The target is L-dopachrome isomerase from Physalacriaceae: MPTLEIKTNAPIADVNAFASQFSQEAARILEKPEAVFSILVTPVPTMLFAGTPDPTFSMSVTCLDTLSPEKNIVYSKELFAFVEKSLGIMNNRGYITFLDPGRPNLGLHSTTFASMFGDS

The starting binder is a nanobody, numbered sequentially along its chain: QWQLVESGGGLVQAGGSLRLSCTASGFTSPIEAMGWYRQTAGNEREWVALIFSKGLALYADSVKGRFTISRDNAKNTVYLQMNSLKPEDTAVYYCTALAKDDDGFEKLYWGQGTPVTVSS

Modelled complex:
Amino acid sequence: MPTLEIKTNAPIADVNAFASQFSQEAARILEKPEAVFSILVTPVPTMLFAGTPDPTFSMSVTCLDTLSPEKNIVYSKELFAFVEKSLGIMNNRGYITFLDPGRPNLGLHSTTFASMFGDS
Amino acid sequence: QWQLVESGGGLVQAGGSLRLSCTASGFTSPIEAMGWYRQTAGNEREWVALIFSKGLALYADSVKGRFTISRDNAKNTVYLQMNSLKPEDTAVYYCTALAKDDDGFEKLYWGQGTPVTVSS
């Protein structure tokens, strides 16, 4: 049940089109139905990376029961490739955070995933 | 060995109805969600509908109001009732299940596909 957020100072001509592309690409990369994704795109007027205001981004990937050190290397490669293709930002100008919050710490339908499926 | 066994595909006139079913068996972890994807010739697979084990149902915009997904938890069976069918609904329909694999990671499992043809 992934949530992906990207913040960037790079120009985005059509934010809704970018969000749709991001949603489809995230579903492909994480190998999950697009229906379970929450996608946030936040244009930000001021960002620094390595002390400079050149185009950069910050991305977070929050996902249950999917992440591992080995799998995150693949996800990182694929997500950075998408950012470079879509926003023109090189792979050395942003961080991607991977977080599994645990089933008790993620809510849906006025309850938690632990309550719905058990805490594995 | 896990199985997803689909049935109910076929040929139907535009405006008609079909009901697809899919029965899951042999899964070692509880199935968290079941659903349907479809693939038209020359295109990538697209999600159609998803139902969580607790009953929340989600639909792609293109099928809302025409398709209904339902689940019989006792039988591990999902149904897709497709009404008001259009030629654009012609595709191979794939049953899917979302469950943990043997390493504890959430994985999307795929059936063999069942062809649906909607003639004008």

All structures and effects on binding are computed predictions, not measured results.

The first mutant combines Leu56Ile, Leu58His and Gly104Pro in the binder, and its predicted affinity is down. Binder Leu58 originally rests against target Ala35, while Leu56 and Gly104 only graze the target. Histidine may suit that small nonpolar patch less well, and proline may strain CDR3, the third binding loop. However, the mutant cannot be placed reliably on the target, so neither idea can be checked. The edits are dropped.

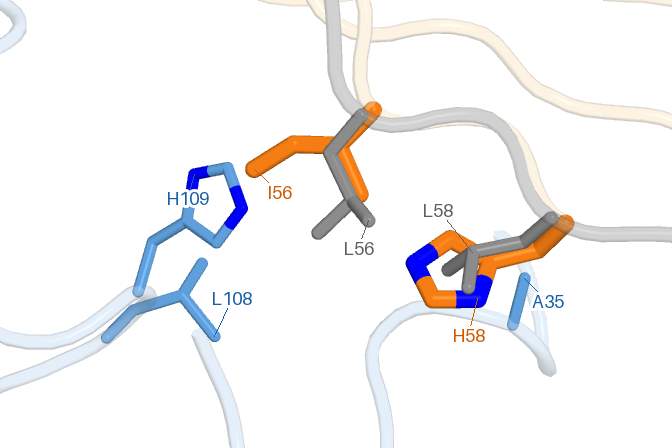
Leu56Ile and Leu58His, with old side chains in gray, new ones in orange, and target Ala35, Leu108 and His109 in blue. The close-ups each come from a single predicted structure, whose polar contacts are dashed; some don't hold up in repeat predictions, and the text doesn't count them.

In the Glu32Ser, Lys54Val and Leu98Tyr mutant, predicted recognition of the target is intact. Ser32 gives up a salt bridge to target Arg103, Val54 touches target Phe117 as well as Met116, and position 98 shifts from target Met1 to Pro33. Binder Glu106 switches its salt bridge from target Lys32 to Arg103. Gains and losses may cancel, and the starting design stays.

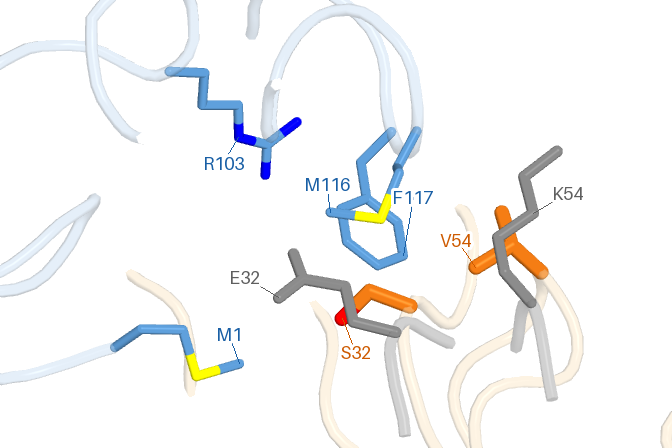
Glu32Ser and Lys54Val with target Met1, Arg103, Met116 and Phe117.

Under Phe105Leu, the computed affinity moves upward. This CDR3 residue keeps its contact with target Thr66 and trades Ser68 for Lys71. Elsewhere, binder Tyr37 and Leu108 gain hydrogen bonds to the target backbone at Glu34 and Glu31, respectively. The smaller hydrophobic side chain may let the binder settle more closely. This becomes the best design so far.

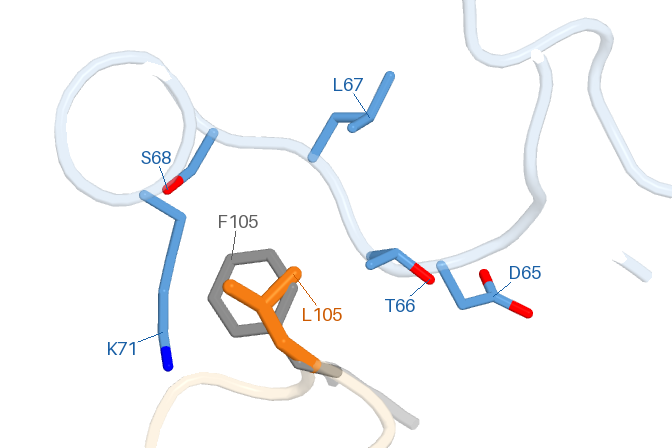
Phe105Leu with target Thr66, Ser68 and Lys71.

Together, Leu50Ile, Lys100Tyr and Leu108Gln seem to diminish predicted affinity, and they are discarded. Binder Leu50 and Leu108 both lie against target Pro33, whose nonpolar ring may be poorly served by a differently branched isoleucine or a polar glutamine. Removing Lys100 from beside the similarly charged target Arg103 does not rescue the combination, which yields no dependable bound structure.

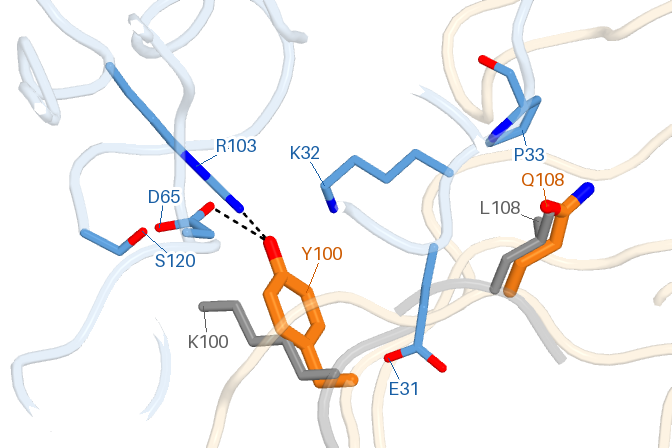
Lys100Tyr and Leu108Gln with target Glu31, Pro33, Asp65 and Arg103.

The next mutant carries Leu56Phe, Leu105Met and Glu106Tyr, and its modelled binding is far weaker than that of the best design so far. Binder Glu106 normally forms a salt bridge with target Lys32, which neutral tyrosine cannot replace. The two leucines also have target partners: Leu108 and His109 for position 56, Thr66 and Lys71 for position 105. The new contacts are uncertain, and no edit is kept.

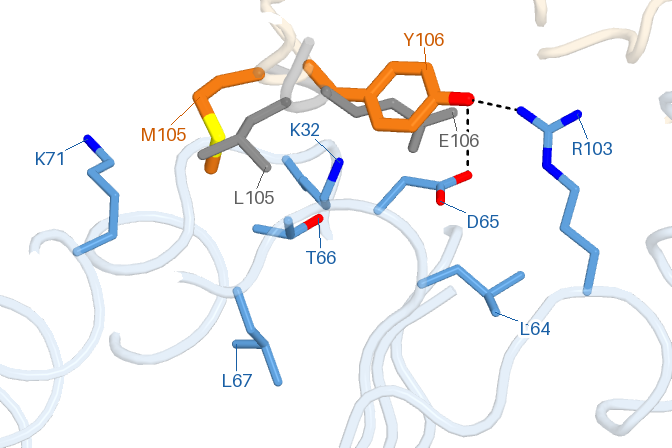
Glu106Tyr and Leu105Met with target Lys32, Asp65, Thr66 and Lys71.

For Leu98Phe, Glu106Tyr and Leu108Ile, predicted affinity is sharply down. The charge at 106 disappears again, while two binder leucines touching target Pro33 change shape. No convincing complex emerges, and the set is rejected. Glu106Tyr is a shared suspect in two large losses, although neither isolates it.

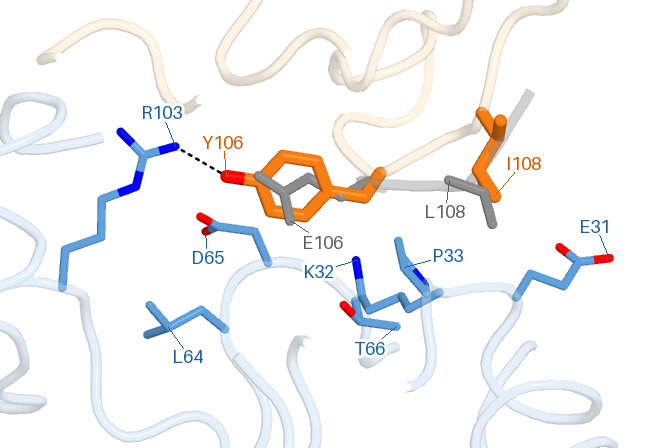
Glu106Tyr and Leu108Ile with target Glu31, Lys32, Pro33 and Asp65.

In the Lys54Arg, Leu56Phe and Leu98Asp mutant, recognition is predicted to be much poorer. In the binder's CDR2, Lys54 had touched target Met116, and Leu56 target Leu108 and His109. Binder Leu98 had covered target Met1 and Pro33, where burying a charged aspartate would probably be costly. Without a trustworthy structure, that remains an inference. These edits are set aside.

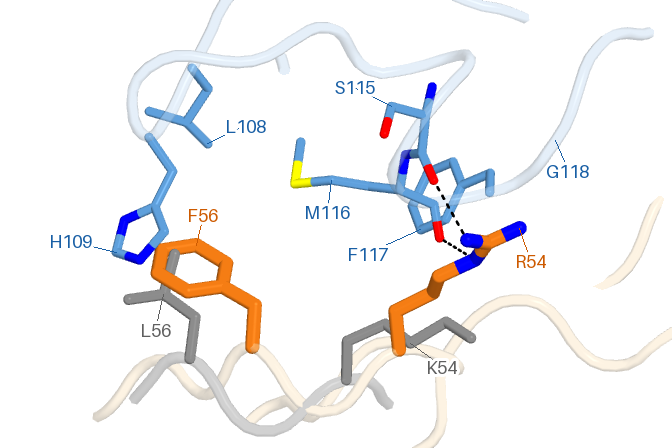
Lys54Arg and Leu56Phe with target Leu108, His109, Met116 and Phe117.

Under Pro30Lys, the expected affinity rises. Neither residue at this CDR1 position makes a lasting target contact, so direct interactions do not explain the gain. Removing proline may let the loops readjust: binder Asp101 gains a salt bridge to target Lys71 and binder Lys107 meets target Glu31, although binder Glu32 loses its bridge to target Arg103. The edit is carried forward.

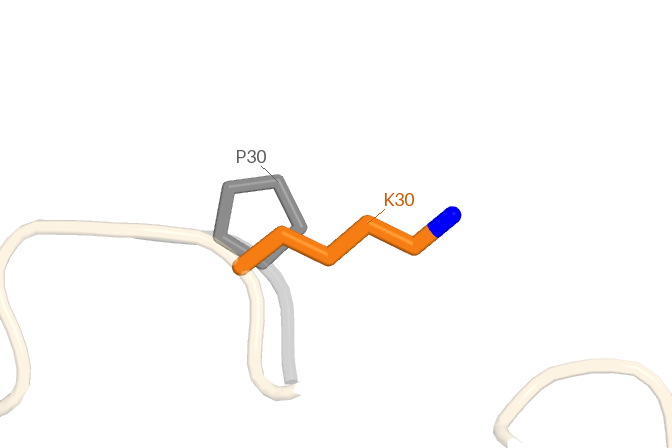
Pro30Lys, with no target residue near enough to draw.

Lys54Arg, Leu56Pro and Ala57Pro seem to enhance predicted affinity greatly, and all three are kept. The contacts offer little explanation. Arg54 only brushes target Met116 and Phe117, whereas lysine had hydrogen-bonded to the Met116 backbone. Pro56 scarcely reaches target His109, and position 57 has no stable contact before or after. Prolines restrict backbone motion and might hold CDR2 in a useful shape, but no single edit can take the credit.

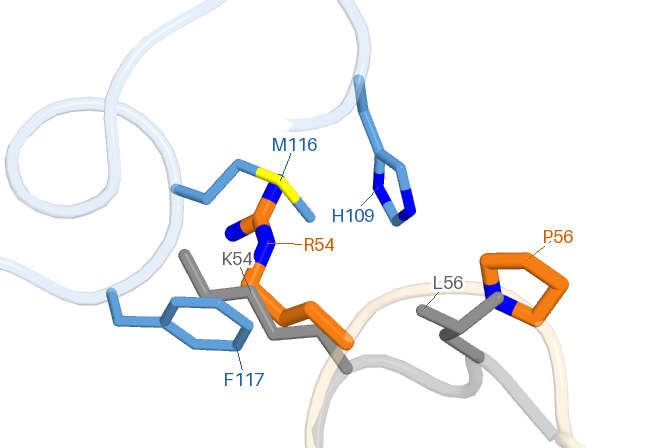
Lys54Arg and Leu56Pro with target His109, Met116 and Phe117.

Next comes Pro56Ile with Glu106Met, whose computed binding is far weaker than that of the best design so far. By now, binder Glu106 bridges both target Lys32 and Arg103. Methionine offers similar length without the charge, and isoleucine may loosen CDR2. The mutant's placement is unresolved, and both edits are dropped.

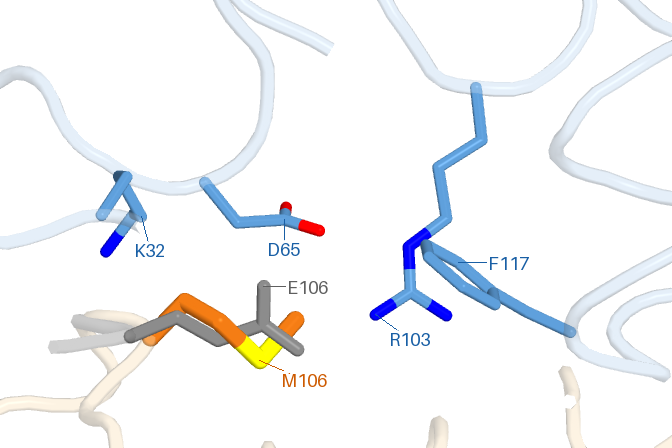
Glu106Met with target Lys32, Asp65, Arg103 and Phe117.

For Asp103Leu with Glu106Ser, predicted affinity is down. Binder position 103 has no consistent target contact in either form. Ser106 preserves the backbone hydrogen bonds to target Lys32 and Asp65 but loses both salt bridges, and the bridge from binder Lys107 to target Glu31 also goes. Backbone pairing alone appears to be a poor substitute, and the pair is not retained.

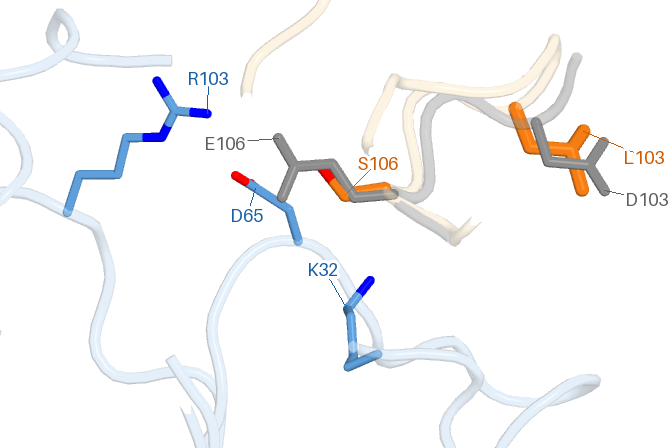
Glu106Ser and Asp103Leu with target Lys32, Asp65 and Arg103.

In the Glu32Asp, Leu50Asp and Glu106Met mutant, modelled recognition is much poorer. Binder Glu32 had only skimmed the target, but Leu50 had rested on target Pro33 and Ala35. The mutant thus adds a charge at a nonpolar patch and removes one from between basic partners. Either could hurt, and there is no reliable structure to inspect. It is discarded.

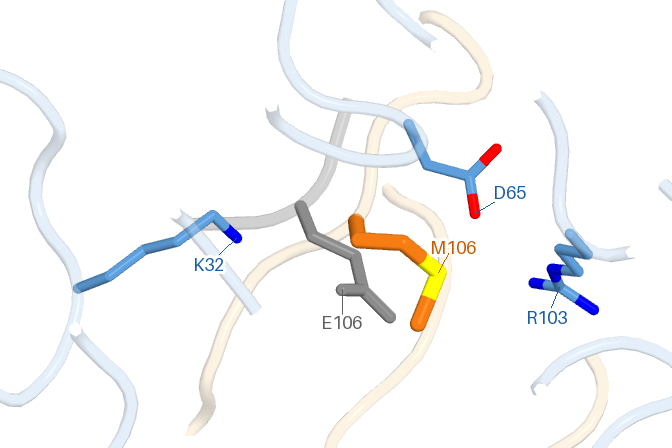
Glu106Met with target Lys32, Asp65 and Arg103.

Lys100Ala and Leu108Val seem to diminish predicted affinity severely, and neither is kept. Alanine removes a positive charge near target Arg103, which might in principle help. Binder Leu108, however, lies along target Glu31, Lys32 and Pro33, a stretch that the shorter valine may fail to cover. The bound arrangement is uncertain, so either edit could be responsible.

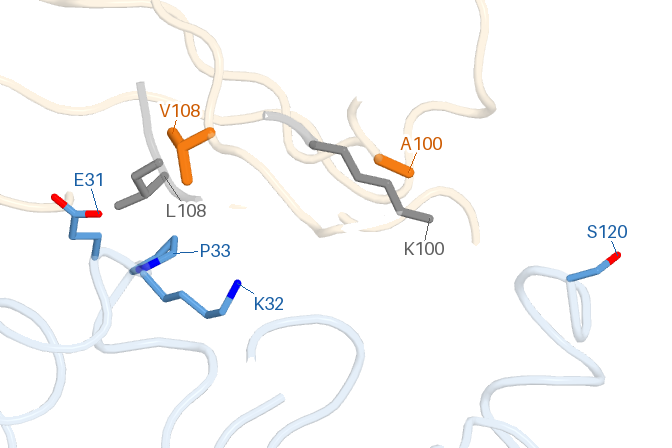
Leu108Val and Lys100Ala with target Glu31, Lys32, Pro33 and Ser120.

The following mutant pairs Ser29Gly with Leu50Tyr, and its predicted binding is stronger than that of the best design so far. Position 29 makes no regular target contact, while Tyr50 keeps target Pro33 and releases Ala35. Binder Arg54 now rests on target Phe117, and binder Leu105 on target Asp65. Aromatic rings often sit well against proline, though glycine could also contribute by freeing CDR1. Both edits go forward.

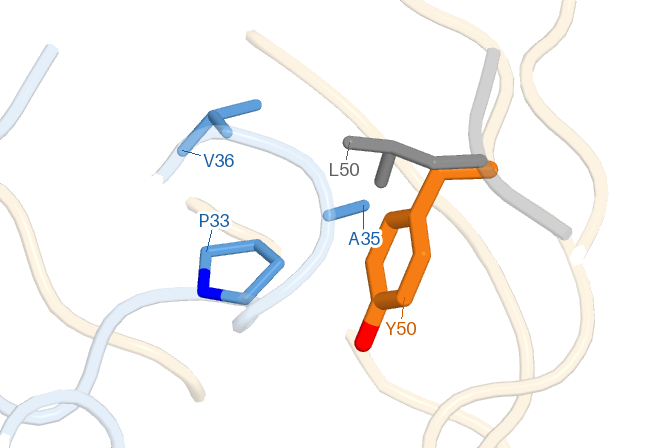
Leu50Tyr with target Pro33, Ala35 and Val36.

For Arg54Trp, computed affinity is down. Tryptophan reaches a broad target surface comprising Met1, Val36, Leu108, His109 and Phe117. Yet it gives up arginine's packing and hydrogen bond at target Met116, and binder Phe52 loses target Met1. The wider contact apparently fails to repay what it displaces, so Arg54 stays.

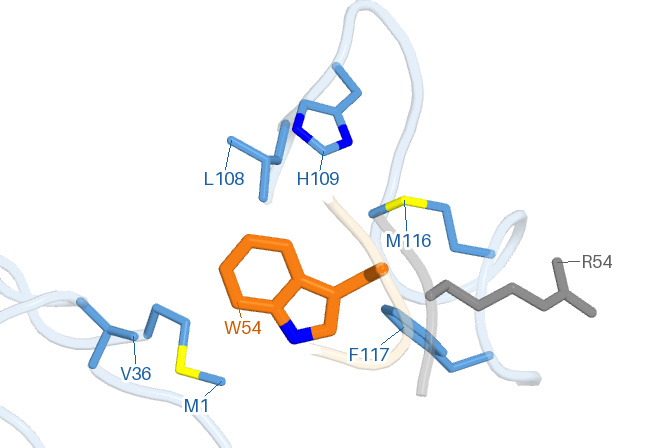
Arg54Trp with target Met1, Val36, Leu108, His109, Met116 and Phe117.

In the Phe52Leu mutant, predicted recognition is about the same. The CDR2 side chain leaves target Met1 and Val36 for Phe117, exchanging one hydrophobic patch for another. Binder Glu32 regains its salt bridge to target Arg103, while binder Lys107 loses its bridge to target Glu31. The exchanges appear to balance, and Phe52 is retained.

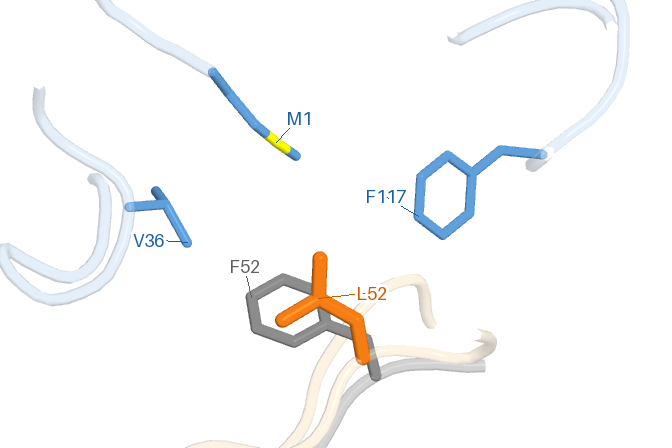
Phe52Leu with target Met1, Val36 and Phe117.

Under Gly55Asn, the modelled affinity moves downward. Glycine only grazes target Met116, whereas asparagine leans on target His109, so the contacts do not account for the loss. Next to two prolines, CDR2 may need the backbone angles that glycine adopts most easily. The edit is dropped.

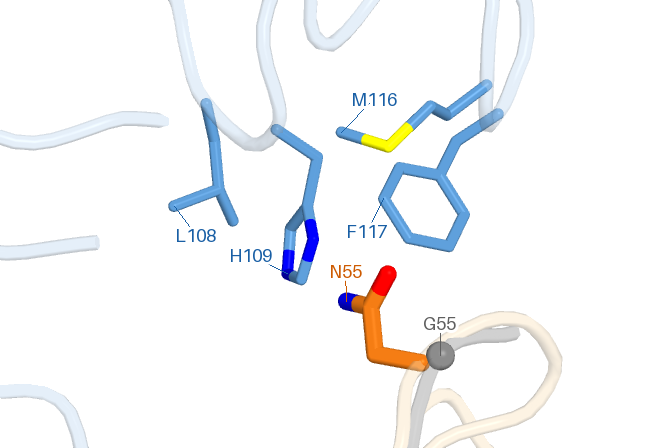
Gly55Asn with target Leu108, His109, Met116 and Phe117.

Asp101Lys and Leu105Pro seem to reduce predicted affinity drastically, and they are rejected. The first turns the salt bridge with target Lys71 into a likely repulsion. The second removes a leucine seated against target Asp65, Thr66 and Lys71, and may distort the backbone beside binder Glu106. No credible complex is available to distinguish these explanations.

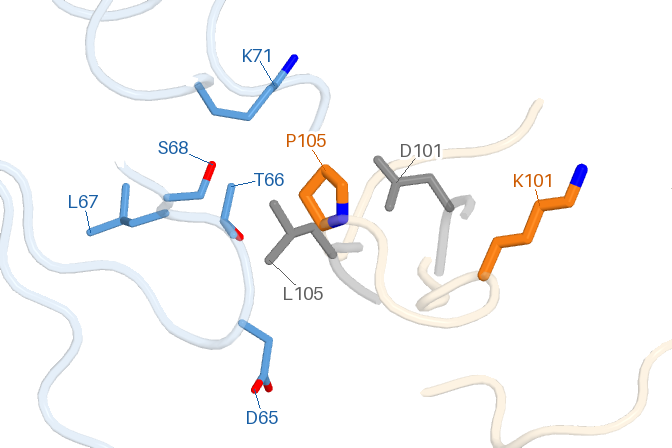
Leu105Pro and Asp101Lys with target Asp65, Thr66 and Lys71.

With Glu106Asn alone, expected binding is weaker than that of the best design so far. Like serine, asparagine keeps the backbone hydrogen bonds to target Lys32 and Asp65 but forfeits the salt bridges to target Lys32 and Arg103. Binder Lys107 again loses its bridge to target Glu31. This single edit gives the clearest evidence that glutamate's charge matters, despite the nearby negative charge of target Asp65. Glu106 stays.

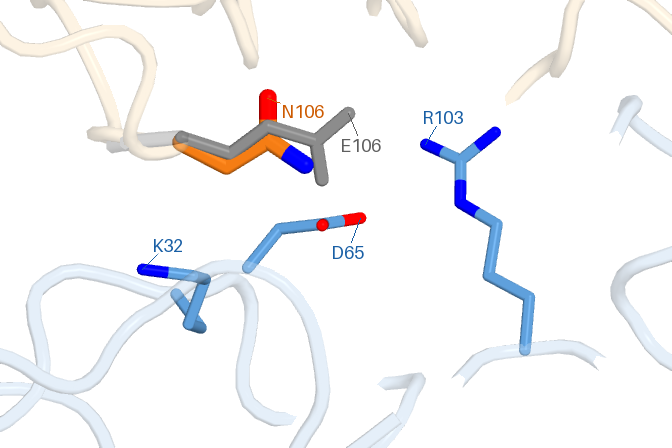
Glu106Asn with target Lys32, Asp65 and Arg103.

The best design overall carries Ser29Gly, Pro30Lys, Leu50Tyr, Lys54Arg, Leu56Pro, Ala57Pro and Phe105Leu. Its interface is modelled with confidence, and it is predicted to bind far better than the starting nanobody.

Its sequence is: QWQLVESGGGLVQAGGSLRLSCTASGFTGKIEAMGWYRQTAGNEREWVAYIFSRGPPLYADSVKGRFTISRDNAKNTVYLQMNSLKPEDTAVYYCTALAKDDDGLEKLYWGQGTPVTVSS

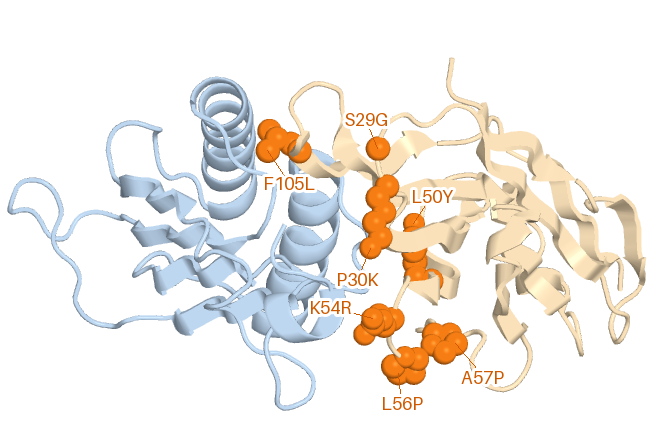
The whole final complex, with the target in pale blue, the binder in pale orange and side chains that differ from the start as orange spheres.

Against this target, the predictions favor a CDR3 that combines backbone pairing with complementary charges. Binder Glu106 is central, bridging target Lys32 and Arg103. It is supported by binder Asp101 opposite target Lys71 and binder Lys107 opposite target Glu31. Leucine is preferred to phenylalanine at 105, beside target Thr66 and Lys71, and another leucine at 108 follows the target from Glu31 to Pro33.

Around target Pro33 and Ala35, the favored design supplies aromatic and aliphatic side chains: Trp47, Tyr50, Leu58 and Leu98. Its CDR2 accepts phenylalanine or leucine at 52, prefers arginine to tryptophan at 54 beside target Met116, and does best with Gly55 followed by two prolines, although those arrived together with Arg54. Lys30 helps without steadily touching the target.

The predictions discourage neutral replacements for binder Glu106 most consistently. With less certainty, because the edits came in groups, they also warn against aspartate at 50 or 98, charge reversal at 101, proline at 104 or 105, and replacement of binder Leu108.